Swapping residues in an antibody against a Streptomyces restriction endonuclease

The target is a restriction endonuclease from an unclassified Streptomyces, possibly just one domain of it: MAHRTAPAPTAAEHPRTELPDLETMRVSVRHALVEGPQAEELMTLAETLRGHMRVLMPEVSELAARQPRNAMAAVGARAAIQEADRKLRVGDGGTQALRLALVQRLARCVDSLCRHYENLGGQA

The starting antibody Fv, numbered sequentially along each chain, is: VH: EVKLVESGGGLVQPGGSLRLSCATSGFTFSDYNMAWVRQPPGKALEWLAFINKSEPVTTTDYSASVKGRFTISRDNSQSILYLQMNTLRAEDSATYYCARESNSNRLLYYWGQGTLVTVSA VL: QVLMTQTPLSLPVSLGDQASISCRSSQSLLKIILALLLEWYLQKPGQSPKLLIYKASNRYSGVPDRFSGSGSGTDFTLKISRVEAEDLGVYYCFQSLQVPDTFGGGTKLEIK

Predicted structure:
Amino acid sequence: MAHRTAPAPTAAEHPRTELPDLETMRVSVRHALVEGPQAEELMTLAETLRGHMRVLMPEVSELAARQPRNAMAAVGARAAIQEADRKLRVGDGGTQALRLALVQRLARCVDSLCRHYENLGGQA
Amino acid sequence: EVKLVESGGGLVQPGGSLRLSCATSGFTFSDYNMAWVRQPPGKALEWLAFINKSEPVTTTDYSASVKGRFTISRDNSQSILYLQMNTLRAEDSATYYCARESNSNRLLYYWGQGTLVTVSA
Amino acid sequence: QVLMTQTPLSLPVSLGDQASISCRSSQSLLKIILALLLEWYLQKPGQSPKLLIYKASNRYSGVPDRFSGSGSGTDFTLKISRVEAEDLGVYYCFQSLQVPDTFGGGTKLEIK
């Protein structure tokens, strides 16, 4: 008798369109850190990255709260959220170099939040 | 079932004010970003404003056409979204929709039926 | 502010025809990211808008496969391979890359 595959019960509860869009977030991160943005893109890309952080921070926080308080995954996730919060408070630089540095720091925060989201069992 | 119901529309004179409400049910309101979109009769949709789900840091954004005159706000304890509209003009006459964004990708896939605002002398 | 220009503004068809709707963005920067934040909505007569396509080409749940989205850079297209009566209404493209978010001007799909 062939093995019966268990049904996939969770799709109706959280359709893919309601889950964090890590694909788009990672494309934004790669553009910022690998491909190299043009000077004219820096302000828009910074706002895009801030948007990603604002989406991910509550999601990671909720997942971390489901863990035992002292679990290493939860401790690390809370630290990443605190770092992201500090970076959200930093204003745009007055020079292109400062704006590029800001974009790169925001992108590293987004990348870190994406990893914590997945490590805590988040679906995307 | 997700439901969004707008109210508070009506006839108002230029320079007047209205507050629109969007009563929500069928989902955990505090988990979702919310938006207002309007449509003048026979015209295109116009995105107006957005408010994020975050507390304690609330982020709002506005279209240029309403910035400074309209204020988006939310009451998570009552699951109600608001739009305070001040200094109303004839060009603000429209059907006003509230919409729930998806959690992360700015999709507007749940919409109310709309409430009509008419600004006329 | 990003202007989304749709053409045509009105598209008369016979049932069973193929329909093609164009959307062009004034935003020329961050093109790879723009496609990921580009959506199509349909507003049927007397109804609220409904999501059809997200990320330029992905059909939302329950959207028939006769709808297809394509494009990249600043140019995007929505095609309907065989128009049915329930497809009539106004189609809008939408971008959320740069605040303020913007809809296109709309394309009314209607019977000849």
């Amino acid at each position: 008798m062939a093995h019966r595959t268990a049904p996939a019960p969770t799709a109706a509860e959280h359709p893919r369109t309601e889950l964090p869009d890590l694909e788009t977030m990672r494309v934004s991160v790669r553009h910022a850190l690998v491909e190299g943005p043009q000077a004219e893109e820096l302000m828009t890309l910074a706002e895009t990255l801030r948007g990603h952080m604002r989406v991910l921070m509550p999601e990671v926080s909720e997942l971390a709260a489901r863990q035992p308080r002292n679990a290493m995954a939860a401790v690390g996730a809370r630290a990443a959220i605190q770092e992201a919060d500090r970076k959200l408070r930093v204003g745009d630089g007055g020079t292109q170099a400062l704006r590029l540095a800001l974009v790169q720091r925001l992108a590293r925060c987004v990348d870190s939040l994406c990893r914590h989201y997945e490590n805590l069992g988040g679906q995307a | 079932e997700v439901k969004l119901v707008e109210s508070g529309g009506g006839l108002v004179q230029p320079g007047g004010s209205l507050r629109l409400s969007c009563a929500t049910s069928g989902f955990t309101f505090s988990d979702y970003n919310m938006a207002w979109v309007r449509q003048p009769p026979g015209k295109a949709l116009e995105w107006l404003a957005f408010i994020n789900k975050s507390e304690p840091v609330t982020t709002t954004d506005y279209s240029a056409s309403v910035k400074g005159r309209f204020t988006i706000s939310r009451d998570n304890s009552q699951s109600i979204l608001y739009l305070q509209m001040n200094t109303l003009r004839a060009e603000d006459s429209a059907t006003y929709y509230c919409a729930r964004e998806s959690n992360s990708n700015r999709l507007l896939y749940y919409w109310g039926q709309g409430t009509l605002v008419t600004v006329s002398a | 502010q990003v202007l989304m220009t749709q053409t045509p503004l009105s598209l008369p068809v016979s049932l069973g025809d193929q329909a093609s709707i164009s959307c062009r963005s004034s935003q020329s920067l961050l093109k790879i990211i723009l496609a990921l934040l580009l959506e199509w909505y349909l507003q049927k007569p007397g109804q609220s808008p409904k999501l059809l396509i997200y990320k330029a080409s992905n059909r939302y749940s329950g959207v028939p496969d006769r709808f297809s989205g394509s494009g990249s850079g600043t140019d995007f297209t929505l095609k309907i391979s065989r128009v049915e009566a329930e497809d009539l209404g106004v189609y809008y493209c939408f971008q959320s890359l740069q605040v303020p978010d913007t809809f296109g001007g709309g394309t009314k799909l209607e019977i000849k």

Every structure and every effect on binding described here comes from computation, not from experiment.

What happens if we begin with VH S102→N + VL L97→D? The result is a large predicted loss. VH S102 in CDR-H3 originally grazes target T17 and E18, and VL L97 in CDR-L3 grazes target T44 and T48. The variant cannot be placed reliably, so its contacts offer no explanation. The starting design remains the current lead.

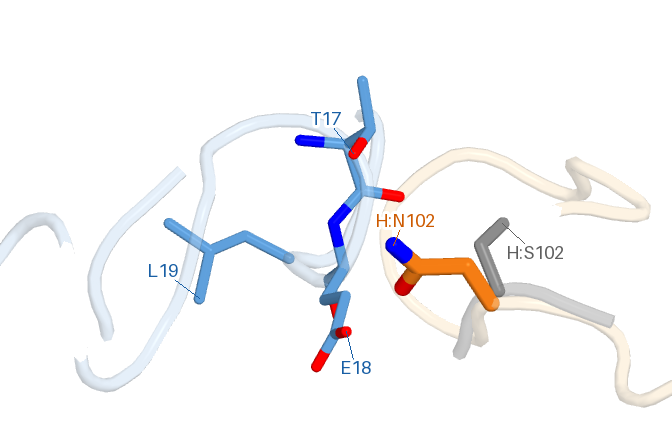
VH S102→N is laid onto the earlier pose near target T17, E18 and L19, with the old side chain gray, the new one orange and target residues blue. Each close-up shows one of several predicted models, with close polar atoms joined by dashes; the text follows the consensus of the predictions, so the two can differ.

How about VH S104→R + VL Y54→F + VL L97→Y? Predicted affinity decreases sharply. In the current lead, VH S104 of CDR-H3 hydrogen-bonds to the backbone of target L19 and rests against P20 and V55, while the framework residue VL Y54 touches target T17. Arginine may be too long for a site so near the target's backbone, but no trustworthy pose emerges to show it.

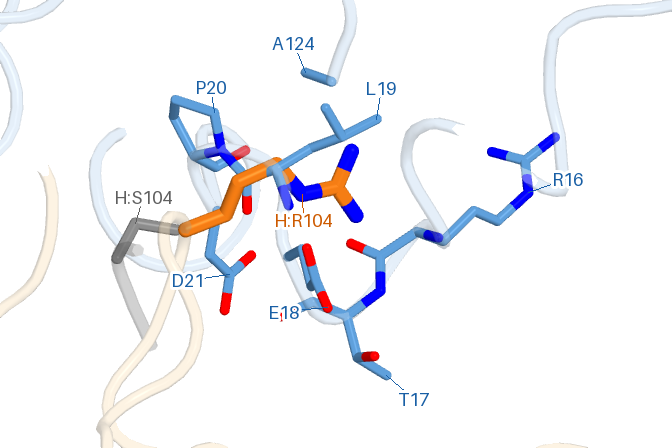
VH S104→R is laid onto the earlier pose beside target R16 through D21.

What do VL L36→I + VL Y54→F + VL Y60→S do? They are predicted to be strongly deleterious. VL L36 in CDR-L1 normally lies against target T24 and V27, and both tyrosines meet target T17. The swaps move a branch point, remove a hydroxyl and remove a ring, but with the complex again uncertain we cannot say which matters.

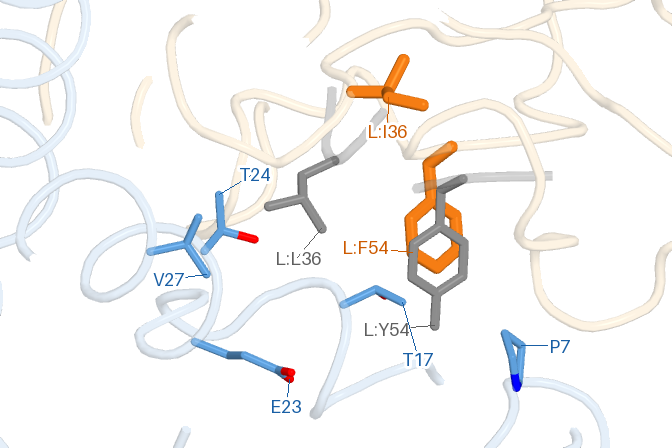
VL L36→I and VL Y54→F are shown with target T17, E23, T24 and V27.

Where does VH S54→H + VH S104→T + VH Y109→R take us? This round brings a predicted gain. VH T104 keeps serine's hydrogen bond to the backbone of target L19, adds bonds to the backbone of R16 and T17, and now sits against T17 and D21. Its neighbor VH N105 gains a hydrogen bond to target D21. VH H54 in CDR-H2 reaches target R54 and VH R109 brushes target E18, where neither old residue made steady contact.

Threonine retains a hydroxyl and adds a methyl group, which may steady it against the target's exposed backbone. No swap is tested alone, however, and all three enter the current lead.

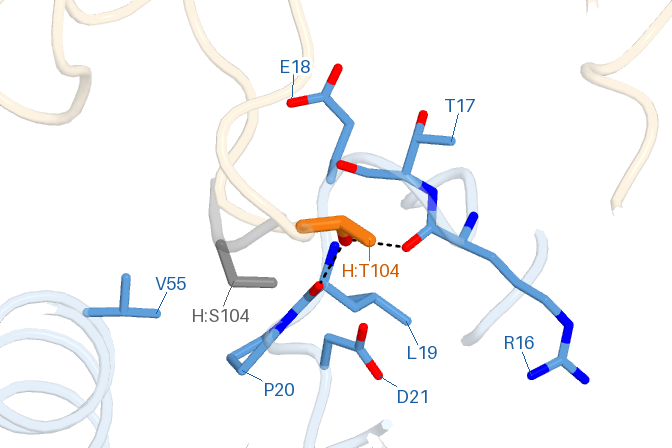
VH S104→T is shown with target R16 through D21 and V55.

What should we expect of VH T104→E + VL L29→S? A large loss is predicted. VH E104 gives up the backbone hydrogen bonds and puts its negative charge close to target D21. VL S29 in CDR-L1 still touches target E41 but no longer E40. The pose shifts, and despite new VH contacts with target E18, P58 and E59, several VL contacts are lost. Charge repulsion and the missing hydroxyl at VH 104 are plausible causes.

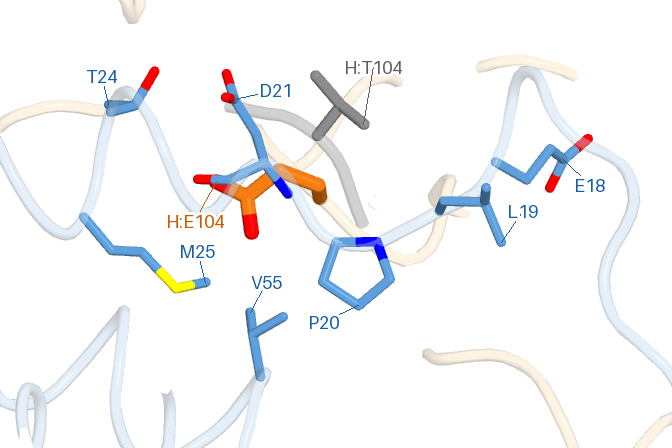
VH T104→E is shown among target E18, L19, P20 and D21.

And VH Y32→L + VH K53→R + VL I32→L? The combination is predicted to be neutral. VH R53 in CDR-H2 forms salt bridges with target E59 and E62, which the lysine did not. But VH L32 in CDR-H1 cannot make tyrosine's hydrogen bond to target E18, VL L32 loosens the contact with target V27, and VH T104 loses its bond to the backbone of target L19. Gains and losses may cancel, and the current lead stands.

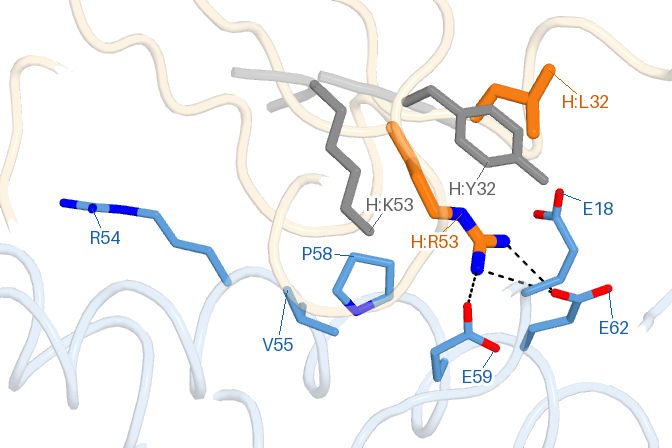
VH K53→R and VH Y32→L are shown with target E18, P58, E59 and E62.

What comes of VL L29→S + VL I33→L? Predicted affinity increases. VL I33 touched target S28, whereas leucine reaches V27 as well, perhaps because branching farther from the backbone suits this helix surface. VL S29 keeps its contact with target E41 and drops E40, and VL L30 loses its backbone hydrogen bond to E41. We cannot divide the credit, but serine's presence here suggests that VH T104→E caused the earlier loss. Both swaps join the current lead.

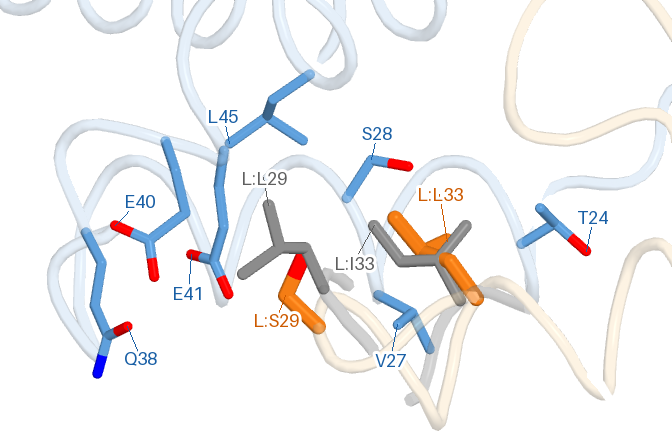
VL I33→L and VL L29→S are shown with target V27, S28, E40 and E41.

How does VH E55→P + VH N103→S fare? It is predicted to be deleterious. VH E55 in CDR-H2 lightly touches target R54, and proline gives up both that contact and the complementary charge. VH N103 in CDR-H3 skims target T17, E18, V55 and E59, while the shorter serine reaches only V55. Such faint contacts explain little, and loop shape may also matter.

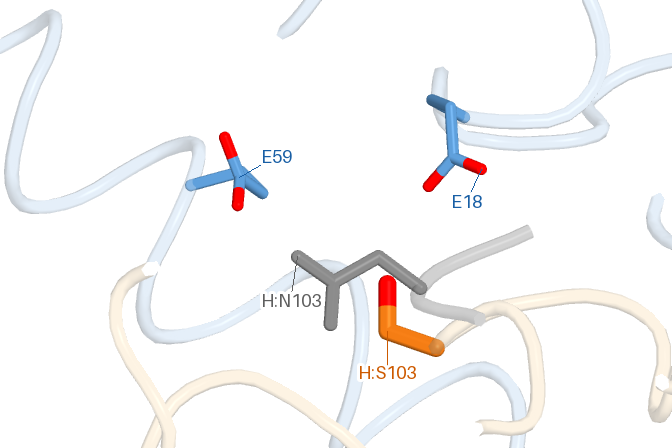
VH N103→S is shown with target E18 and E59.

What about VH L107→Y + VL L36→Y? Here we get a predicted loss. VL Y36 adds target E23 to the contacts with T24 and V27. In CDR-H3, though, VH Y107 leaves target T17 and only brushes E18, and VH T104 also loses its hold on T17. The larger ring at VH 107 may disturb how the loop sits.

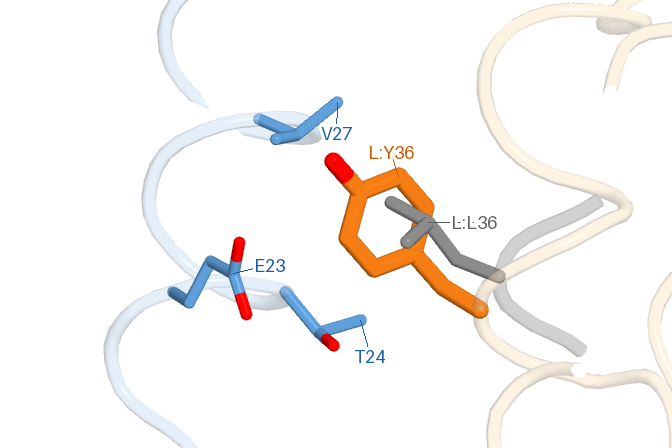
VL L36→Y is shown against target E23, T24 and V27.

Now suppose we make VL L36→Y + VL Y60→F: what follows? Predicted affinity is about unchanged. VL Y36 again reaches target E23, and VL F60 in CDR-L2 still meets target T17, suggesting that the hydroxyl is dispensable in this setting. VL L30 regains its backbone bond to target E41 and trades H31 for L45. The added contacts bring no net benefit, so neither swap is kept.

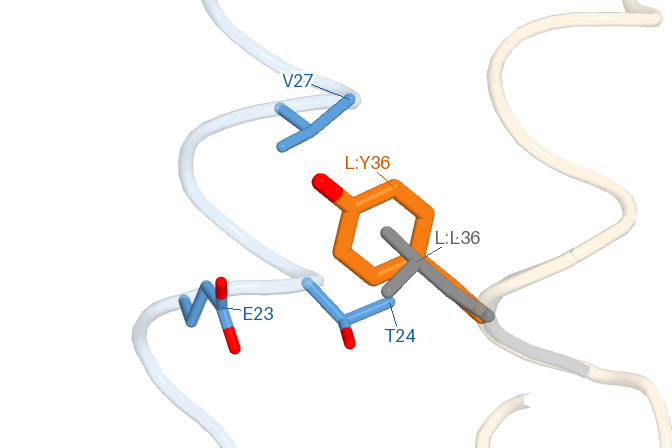
Target E23, T24 and V27 are drawn around VL L36→Y.

What if we combine them as VH L107→Y + VL L36→Y + VL Y60→F? The predicted loss is large. Only VH L107→Y separates this from the preceding neutral round, so in this background it carries the cost. The tyrosine does hydrogen-bond to the backbone of target T17, but VH T104 no longer nestles against T17 and VL I32 loses target V27. A new hydrogen bond apparently cannot make up for a poorer fit around it.

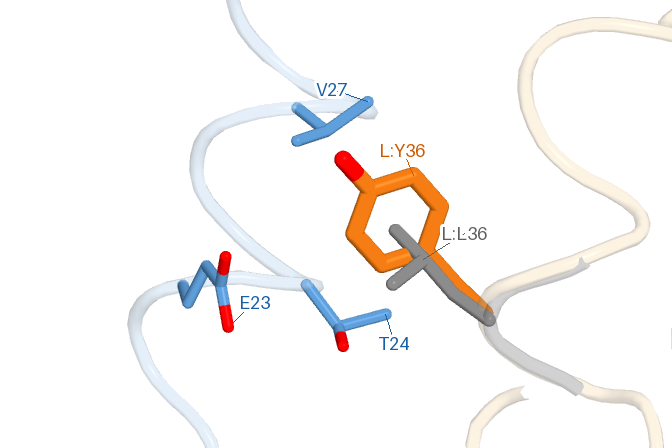
VL L36→Y appears beside target E23, T24 and V27.

Which way does VH E55→P + VH P56→N + VH L107→P go? Predicted affinity decreases. The light CDR-H2 contacts with target R54, D85 and R89 disappear, and both VH P107 and VH T104 lose their close fit against target T17. Moving prolines changes what shapes a backbone can take, so either loop could be responsible.

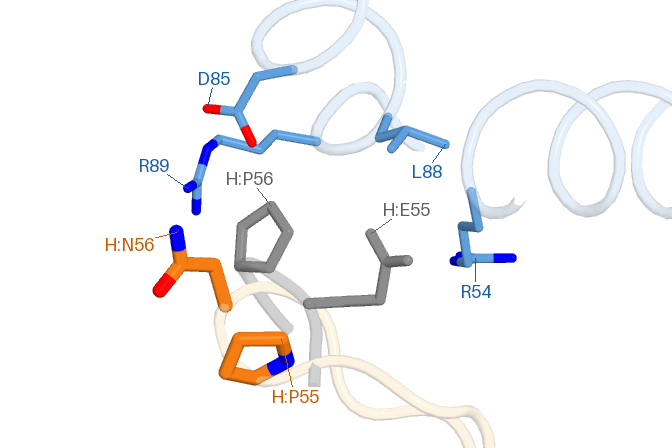
VH P56→N and VH E55→P are shown with target R54, D85, L88 and R89.

How do VH N103→S + VL L36→Y behave together? The pair is predicted to be deleterious. VH S103 now hydrogen-bonds to both the side chain and backbone of target E18, and VL Y36 makes its familiar contacts. But the pose shifts, and VH T104 lets go of target T17, although VH N105 picks up a bond there. Both variants with VH S103 fare worse, which hints that asparagine helps position the loop.

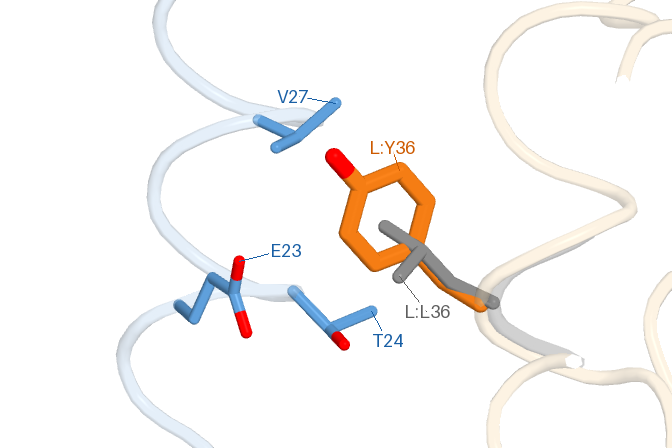
This close-up shows VL L36→Y with target E23, T24 and V27.

What would you guess for VH V57→D + VL S29→Y? It gives a predicted loss. VL Y29 restores contact with target E40 alongside E41. VH V57 in CDR-H2 only grazed target R54, and its replacement brings a negative charge near target D85. Repulsion is a reasonable suspect, and VH T104 once more loses target T17.

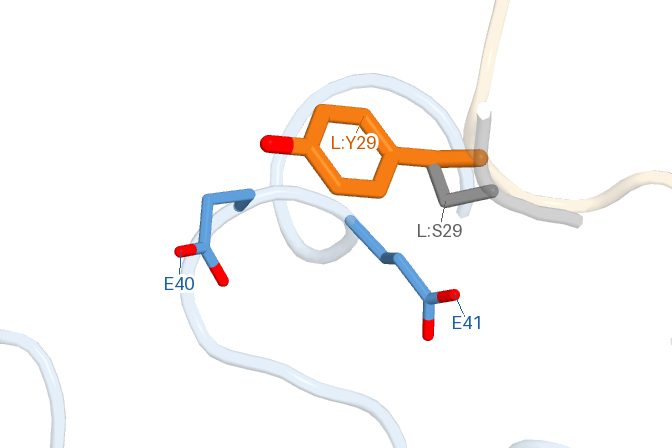
VL S29→Y is shown with target E40 and E41.

And what of VH N52→S + VL L33→K + VL L36→I? The set is predicted to be strongly deleterious, and no dependable pose results. VH N52 in CDR-H2 had only slight contact with target R54, whereas both VL leucines lay against target V27. A charged lysine may suit that nonpolar spot poorly. Both variants carrying VL I36 also fare badly, though it never appears alone.

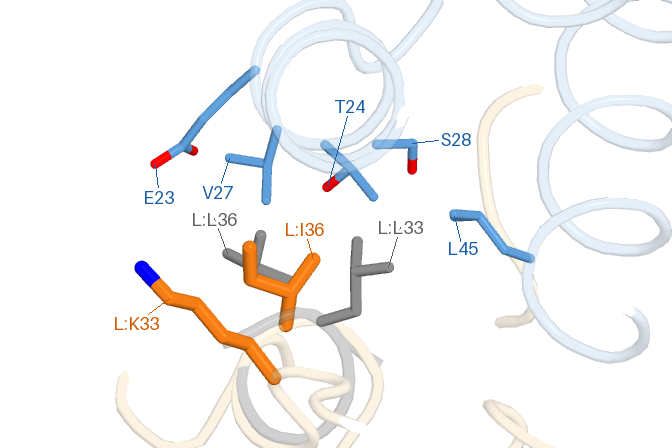
VL L33→K and VL L36→I are laid onto the earlier pose near target T24, V27 and S28.

The best design overall carries VH S54→H + VH S104→T + VH Y109→R + VL L29→S + VL I33→L. It has a confidently modelled interface and a large predicted gain over the start: VH: EVKLVESGGGLVQPGGSLRLSCATSGFTFSDYNMAWVRQPPGKALEWLAFINKHEPVTTTDYSASVKGRFTISRDNSQSILYLQMNTLRAEDSATYYCARESNTNRLLRYWGQGTLVTVSA VL: QVLMTQTPLSLPVSLGDQASISCRSSQSSLKILLALLLEWYLQKPGQSPKLLIYKASNRYSGVPDRFSGSGSGTDFTLKISRVEAEDLGVYYCFQSLQVPDTFGGGTKLEIK

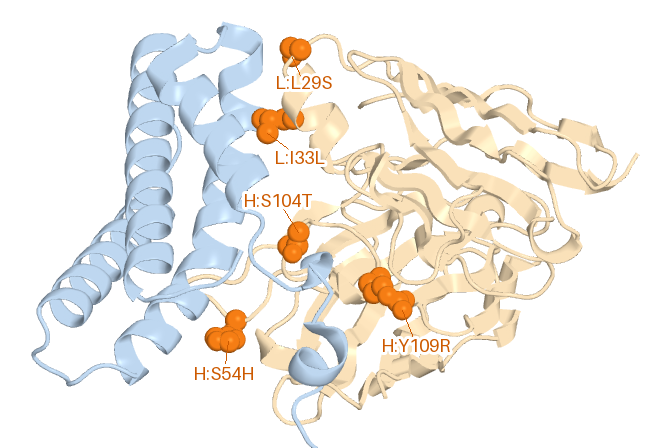
The whole final complex shows the target in pale blue and the binder in pale orange, with side chains that differ from the start as orange spheres.

So what does this target want from a binder? The predictions favor a CDR-H3 fitted closely to target R16 through D21. That means a small hydroxyl side chain at VH 104, threonine in the best design, bonding to the target's backbone. Around it, VH N105 bonds to target D21, VH R100 pairs with target E18, and VH L107 joins the VL 54 and VL 60 rings against target T17.

The predictions also favor aliphatic side chains at VL 30, 32, 33 and 36, covering the helical surface around target T24, V27, S28 and T44, with VL K55 facing target D21 and E23. Serine suffices at VL 29, and tyrosine at VL 36 can be tolerated without evident benefit.

They disfavor, though mostly on the evidence of combined swaps, long charged residues at VH 104, tyrosine or proline at VH 107, serine at VH 103, and acids next to target D21 or D85. Extra contacts tend not to pay in these models when they loosen the hold of VH T104 on target T17.